Q: The target is a PIN domain-containing protein from Pseudomonadota, or possibly one domain of it: MSNNVILDASALLVLLKNEPGADMIEPLLGRIIMSSISVSEVAASLLNSDMTLQECQEAILPFISTIVPFNEEQAFLAAELEKQIKDYDLSLADKACLALAQQMKLPLYTANKNWEKLQLEMIKIKLLLQ

The starting minibinder is: MEEEEEIKEEVEELKEYVEKIIEKLEKSGSPAAEIMANTLEILLKFIEIYESGEEEEDEEEIEELMENLEKQAELAEEALKRR

The two are predicted to dock like this:
């Protein structure tokens, strides 16, 4: 159906900071979907680098095709995922991103190396290579 | 025809302006400047992809990208002046 992909916050930050793995994201531009919660985490990180909110918005928004609000269906998917992943100590934001990937049936790109070990049958996780 | 050449000239002038801003940001060396330089470079790549003719119908998308690029470059220039 679509070639869209989901990034978590760590993946977008790799691109914005030009860290190892950014070259895997550049071909995905124009096809990036992100949870609104992940966008908030990216913005918080950029604000912490002494950027104004307007500068953060201008750095982030052009690279995301769609920002998806965290909604009711995602909330219950995230809670259900907790049973599968509680030993990995993932945050609500991490679970929201996974829930979005499951809901949309799209691959999820992340820089978090530990996520490769998540054995989630409904979610295809792609780790950015360094 | 004359309108298409004017747009190409505007794109080239914008690229030259943006490249100068990127140089200043890279010389600044602060974390914020590095992030802003990287995002400007990515937007330049986007515009170059559209100019190469991969999608011919999207003049409106090129104009939107140019507006985004100009706005980001002006914000970055203002950030440099605050030092």
């Amino acid at each position: 159906m679509s070639n869209n992909v989901i990034l978590d916050a760590s993946a977008l930050l790799v691109l914005l900071k030009n860290e190892p793995g950014a070259d895997m994201i550049e071909p995905l531009l124009g096809r990036i979907i992100m949870s609104s919660i992940s966008v908030s985490e990216v913005a918080a990180s950029l604000l912490n680098s002494d950027m104004t909110l307007q500068e953060c918005q201008e750095a982030i928004l052009p690279f995301i095709s769609t920002i998806v609000p965290f909604n009711e269906e995602q909330a219950f998917l995230a809670a259900e995922l907790e049973k599968q992943i509680k030993d990995y100590d993932l945050s609500l934001a991490d679970k929201a991103c996974l829930a979005l990937a499951q809901q949309m049936k799209l691959p999820l790109y992340t820089a978090n190396k530990n996520w490769e070990k998540l054995q989630l049958e409904m979610i295809k996780i792609k780790l950015l290579l360094q | 025809m004359e309108e298409e050449e004017e747009i190409k000239e505007e794109v080239e002038e914008l690229k030259e302006y943006v490249e100068k801003i990127i140089e200043k940001l890279e010389k600044s060396g602060s974390p914020a400047a590095e992030i802003m330089a990287n995002t400007l470079e990515i937007l330049l790549k986007f515009i170059e992809i559209y100019e190469s003719g991969e999608e011919e119908e999207d003049e409106e998308e090129i104009e939107e990208l140019m507006e985004n690029l100009e706005k980001q470059a002006e914000l970055a220039e203002e950030a440099l002046k605050r030092r």

Where do they meet?

A: The binder's second and third helices lie against a mostly helical surface. There the target offers nonpolar Leu15, Leu16, Leu29, Leu46, Met51 and Phe63, alongside charged Lys17, Glu26, Asp50, Glu55 and Glu58. All structures and effects here are computed by structure prediction, not measured. Replacements are always in the binder, and the residues they touch are the target's.

Q: What does Pro31Glu + Arg83His do? Pro31 only grazes Ser49, and Arg83 has no steady contact.

A: The pair is predicted to stabilize the complex and becomes the current lead. Glu31 forms a salt bridge with Lys17 and a hydrogen bond to Ser49, His83 rests on Asp50, and binder Arg82 gains a hydrogen bond to Asp50's backbone. An acid plausibly suits that polar spot, but neither replacement can be credited alone.

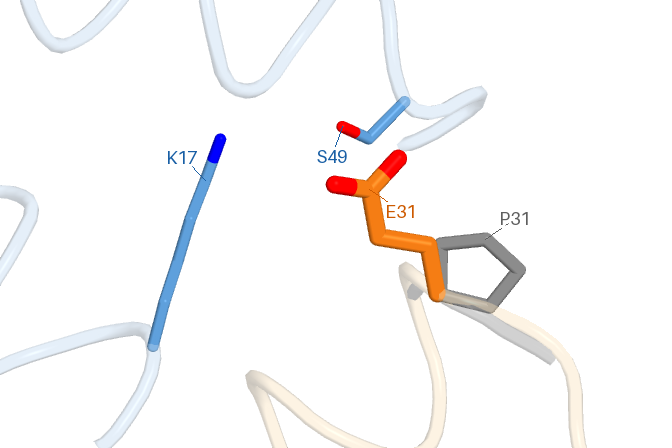
Pro31Glu beside Lys17 and Ser49, with the old side chain gray, the new one orange and target residues blue. Here and below, any dashes link polar atoms that lie close in one sampled model; a bond that most other predictions lack is treated as absent in the text.

Q: And Lys20Gln, at a first-helix position without target contacts?

A: Predicted binding is about the same, so the current lead stays. Gln20 also makes no contact, and binder His83 leaves Asp50 at no evident cost.

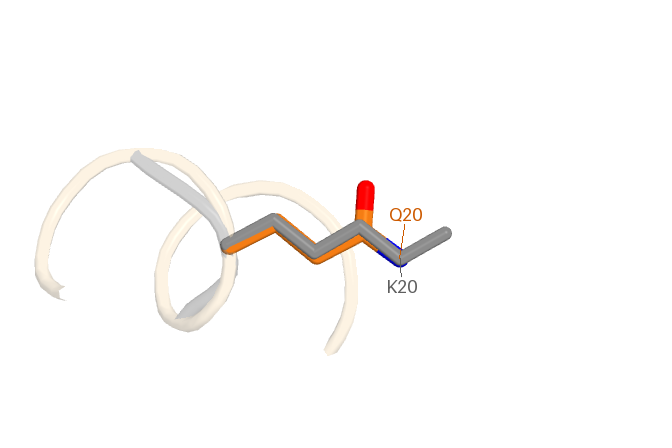
Lys20Gln, with no target residue near enough to draw.

Q: Met36, in the second helix, packs against Glu55. How does Met36Lys fare?

A: The modelled interface deteriorates. Lys36 touches Met51 and forms a salt bridge with Glu55, but binder Leu75 loses Glu55, and binder Arg82 and His83 lose Asp50. The new charge pair apparently cannot make up for disturbed packing.

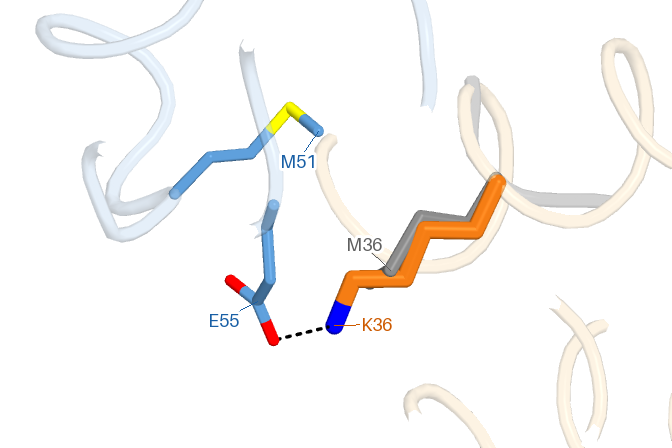
Met36Lys with target Met51 and Glu55.

Q: What about Ile35Met + Thr39Asn? Ile35 sits against Lys17, Leu46 and Met51, and Thr39 against Ala59 and Phe63.

A: This mutant is expected to be a far weaker binder, and its position on the target becomes uncertain. Both old side chains are beta-branched and may fit snugly, though the blame cannot be divided.

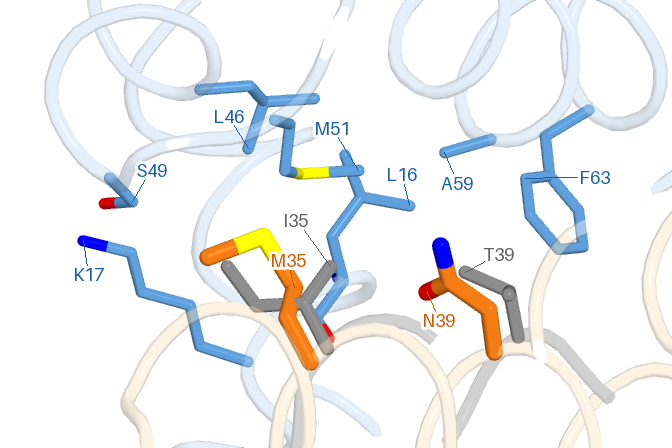
Ile35Met + Thr39Asn amid target residues including Lys17, Leu46, Met51, Ala59 and Phe63.

Q: And Ile35Arg alone, at that same Lys17, Leu46 and Met51 patch?

A: It is predicted to impair binding severely, with no reliable arrangement of the complex. A long, positive side chain probably suits neither the nonpolar residues nor the like charge of Lys17.

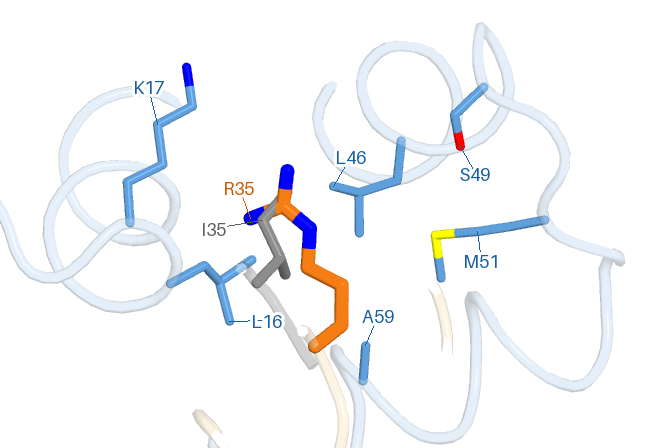
Ile35Arg near target Lys17, Leu46 and Met51.

Q: What happens when Met36Asn replaces the methionine lying on Glu55?

A: The complex is predicted to be destabilized. Asn36 hardly reaches Met51 or Glu55, and binder Arg82 and His83 again lose Asp50. Taken with the lysine result, this suggests that methionine's uncharged bulk matters.

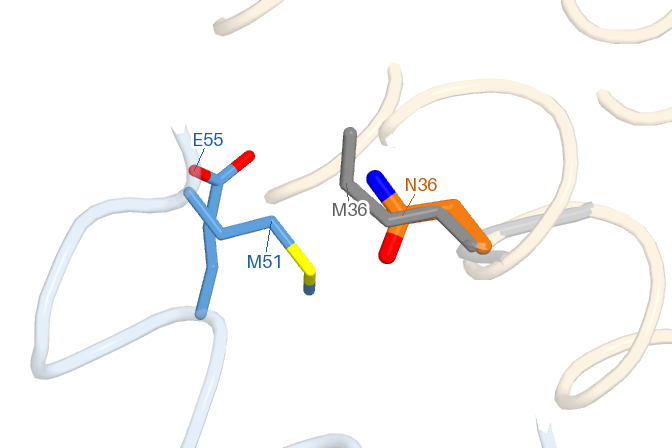
Met36Asn with target Met51 and Glu55.

Q: How about Glu31His + Arg82Trp? Glu31 engages Lys17 and Ser49, while Arg82 bonds to Asp50's backbone and pairs with Glu55.

A: The modelled interface deteriorates sharply, leaving no trustworthy pose. Removing both charges may be the cause, as may the bulky rings, and either replacement could dominate.

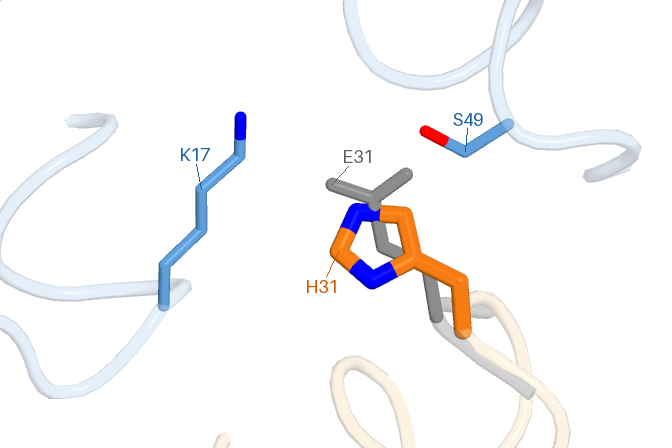
Glu31His with target Lys17 and Ser49.

Q: Ile42 packs against Leu15 and Phe63. What does Ile42Leu do?

A: It is predicted to improve binding and joins Glu31 and His83 in the current lead. Leu42 keeps both partners and adds Leu29. Binder Thr39 now reaches Leu16, Phe46 reaches Gly30 and Ile49 reaches Leu29, although His83 leaves Asp50. Branching farther from the backbone seems to fit this nonpolar patch better.

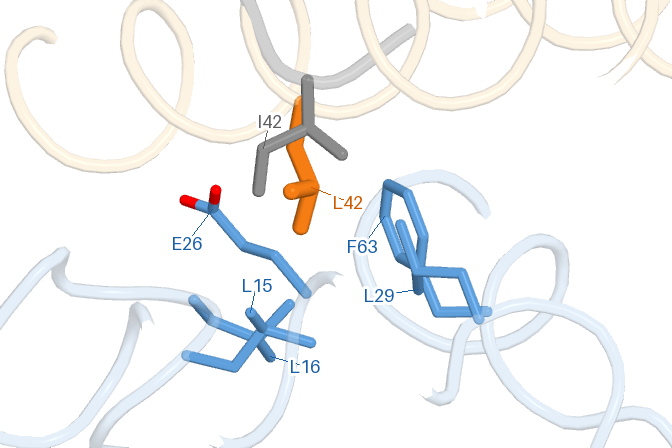
Ile42Leu among target Leu15, Leu16, Glu26, Leu29 and Phe63.

Q: And Val18Ile + Met36Lys? Val18 has no target partner, and Met36 rests on Glu55.

A: A weaker binder is expected. Ile18 makes no contact and Lys36 pairs with Glu55, while binder Thr39 loses Leu16 and Leu42 loses Leu29. Given its earlier showing, lysine is the likelier cause.

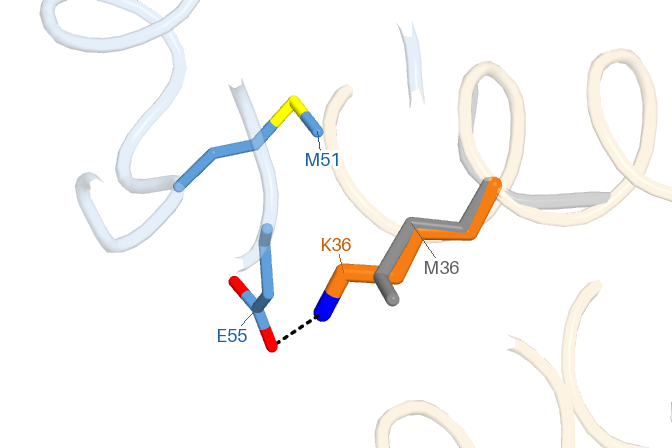
Met36Lys with target Met51 and Glu55.

Q: Thr39 now touches Leu16, Ala59 and Phe63. What comes of Thr39Val?

A: The modelled interface is about as good, and threonine stays. Val39 keeps Ala59 and Phe63, binder Leu42 trades Leu29 for Leu16, and binder Gln72 loses its hydrogen bond to Glu58. Shape seems to count for more here than the hydroxyl.

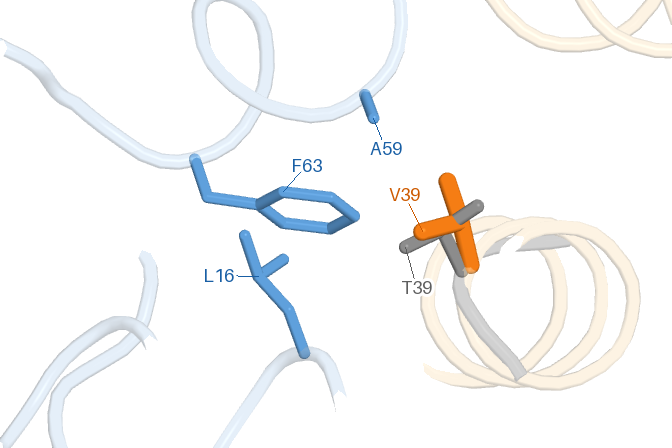
Thr39Val with target Leu16, Ala59 and Phe63.

Q: Lys45 forms a salt bridge with Glu26. What about Lys45Ile?

A: Little changes in predicted binding, and it is not kept. Ile45 only brushes Glu26 and Leu29, and binder Asn38 loses Asn18. The salt bridge appears to add little.

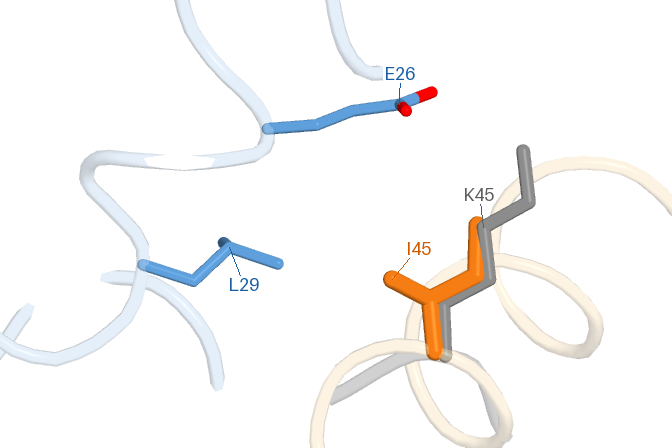
Lys45Ile with target Glu26 and Leu29.

Q: And Gly29Leu + Leu65Val? The binder's Gly29 is a loop residue without target contacts, and its third-helix Leu65 skims Pro62.

A: Together they are predicted to destabilize the complex. Neither new residue holds a contact, yet binder Thr39, Leu42 and Phe46 lose Leu16, Leu29 and Gly30, respectively. Either replacement might shift the binder's helices.

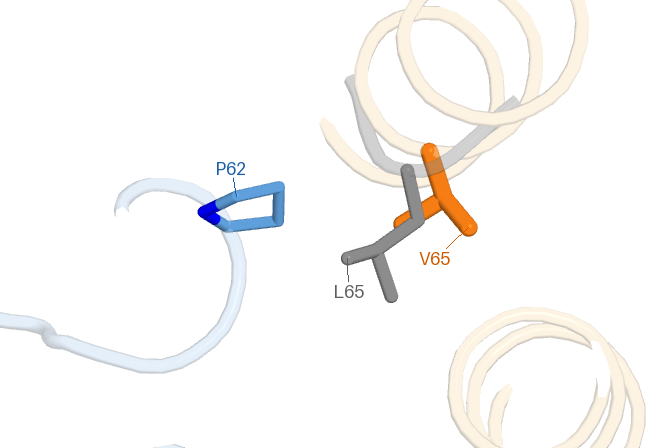
Leu65Val near target Pro62.

Q: How does Ile21Ala + Met36Lys fare? Ile21 has no steady target contact, while Met36 lies on Glu55.

A: Predicted binding is impaired. Ala21 touches nothing on the target, Lys36 again pairs with Glu55, and binder Thr39 and Leu42 lose Leu16 and Leu29. This echoes the other Lys36 mutants, though alanine may contribute.

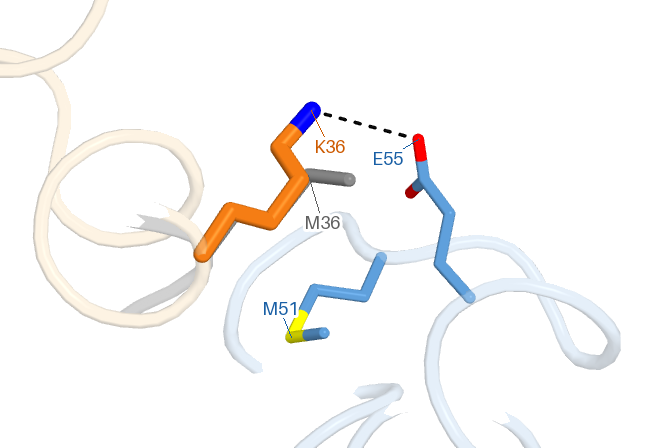
Met36Lys with target Met51 and Glu55.

Q: What about Gln72Lys + Arg82Lys? Gln72 packs on Glu58 and bonds to its backbone, and Arg82 holds Asp50 and Glu55.

A: The mutant is expected to be a much weaker binder. Lys72 keeps the Glu58 contacts, but Lys82 holds nothing, and binder Leu42 and Ile49 lose Leu29. Lysine may be unable to bridge partners as arginine's broad tip does, but the pair leaves the cause unresolved.

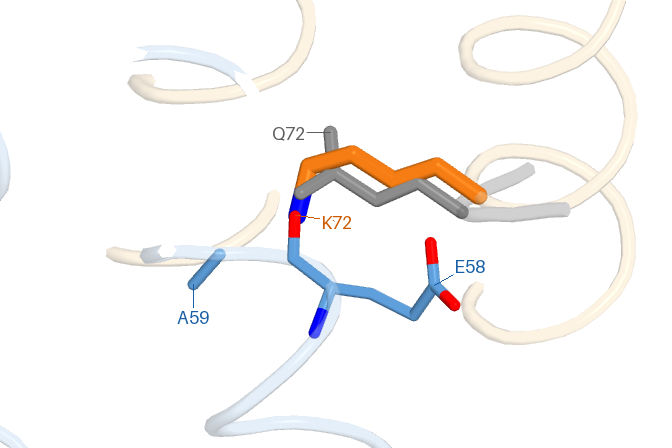
Gln72Lys with target Glu58 and Ala59.

Q: And Leu42Val + Leu43Tyr? Leu42 touches Leu15, Leu29 and Phe63, and Leu43 touches Pro62 and Phe63.

A: A large destabilization is predicted. Tyr43 keeps its partners, but Val42 loses Leu29, as does binder Ile49. Binder Phe46 also leaves Phe63, and Lys71 leaves Glu58. Valine may be too short, tyrosine too bulky, or both.

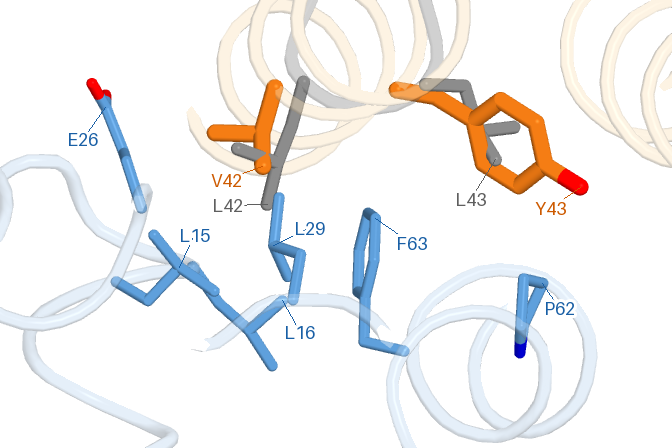
Leu42Val + Leu43Tyr near target residues including Leu15, Leu29, Pro62 and Phe63.

Q: Ala32 lightly touches Ser49, Asp50 and Met51, and Arg82 holds Asp50 and Glu55. What does Ala32Val + Arg82Lys do?

A: Predicted stability is roughly unchanged, so the current lead stands. Val32 packs against Asp50 and Met51, while Lys82 again lacks partners. Either valine offsets the loss of arginine, or Gln72Lys drove much of the earlier drop.

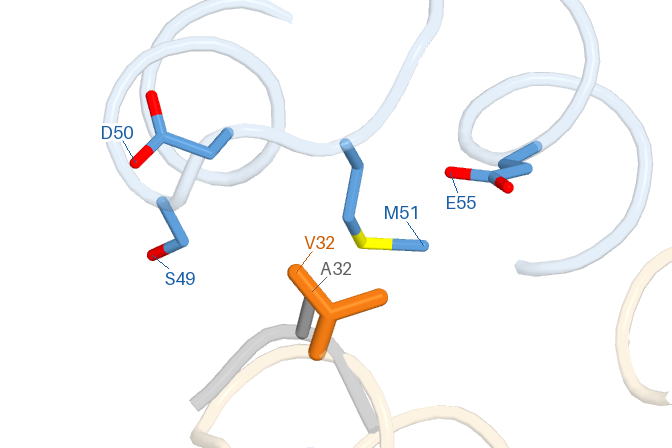
Ala32Val with target Ser49, Asp50, Met51 and Glu55.

Q: And Glu13Gln, at a first-helix position with no target partner?

A: The modelled interface neither improves nor deteriorates appreciably. Gln13 stays clear of the target, and binder Asn38 loses Asn18 without apparent harm.

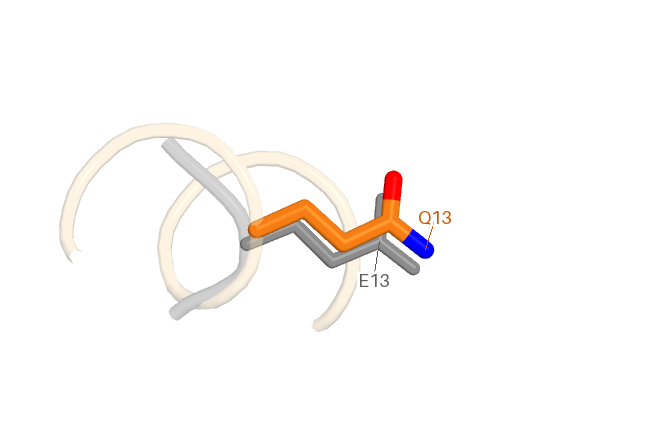
Glu13Gln, with no target residue close enough to show.

Q: What does Leu65Val do alone, given that Leu65 only skims Pro62?

A: It is predicted to impair binding. Val65 has no steady contact, binder Leu42 and Ile49 lose Leu29, and binder Phe46 loses Gly30. Valine, a poorer helix former, may alter how the binder's helices pack. This could also account for the Gly29Leu + Leu65Val result.

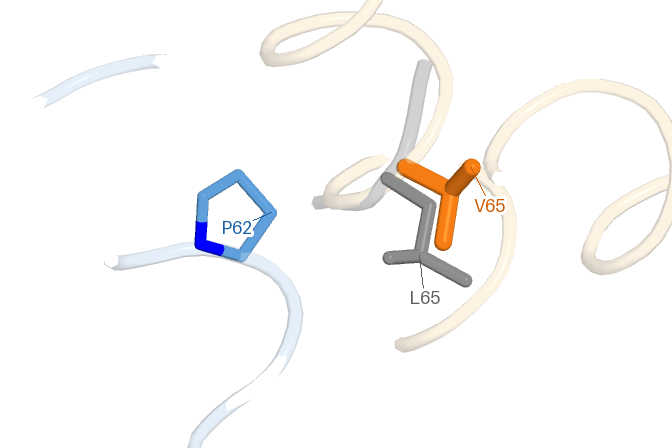
Leu65Val near target Pro62.

Q: Which design is best overall?

A: The one carrying Pro31Glu + Ile42Leu + Arg83His, which has a confidently modelled interface and is expected to be a far stronger binder than the start. Its sequence is: MEEEEEIKEEVEELKEYVEKIIEKLEKSGSEAAEIMANTLELLLKFIEIYESGEEEEDEEEIEELMENLEKQAELAEEALKRH

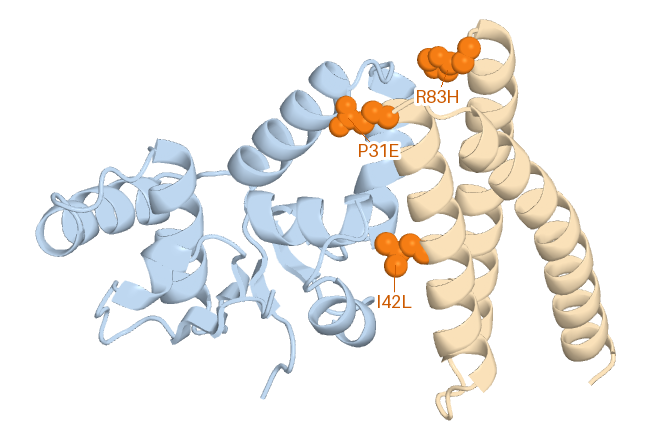
The final complex, with the target pale blue, the binder pale orange and side chains that differ from the start as orange spheres.

Q: What does this target want from a binder?

A: The predictions favor closely fitted, largely nonpolar packing from the second helix: Ile35 against target Leu46 and Met51, Met36 on Glu55, threonine or valine at 39 over Ala59 and Phe63, and Leu42 among Leu15, Leu29 and Phe63. Binder Leu43, Phe46 and Ile49 extend that surface.

Around it, the favored design places Glu31 at target Ser49, Gln72 and Leu75 along Glu58, and Arg82 at Asp50 and Glu55, although their separate contributions are unsettled. Binder positions 13, 20 and 45 tolerate the replacements tried.

The predictions argue against arginine at 35, lysine or asparagine at 36, and valine at 65, even though that position hardly meets the target. They also disfavor Ile35Met + Thr39Asn, Glu31His + Arg82Trp, Gln72Lys + Arg82Lys and Leu42Val + Leu43Tyr as pairs. A new salt bridge appears a poor trade for disturbed packing.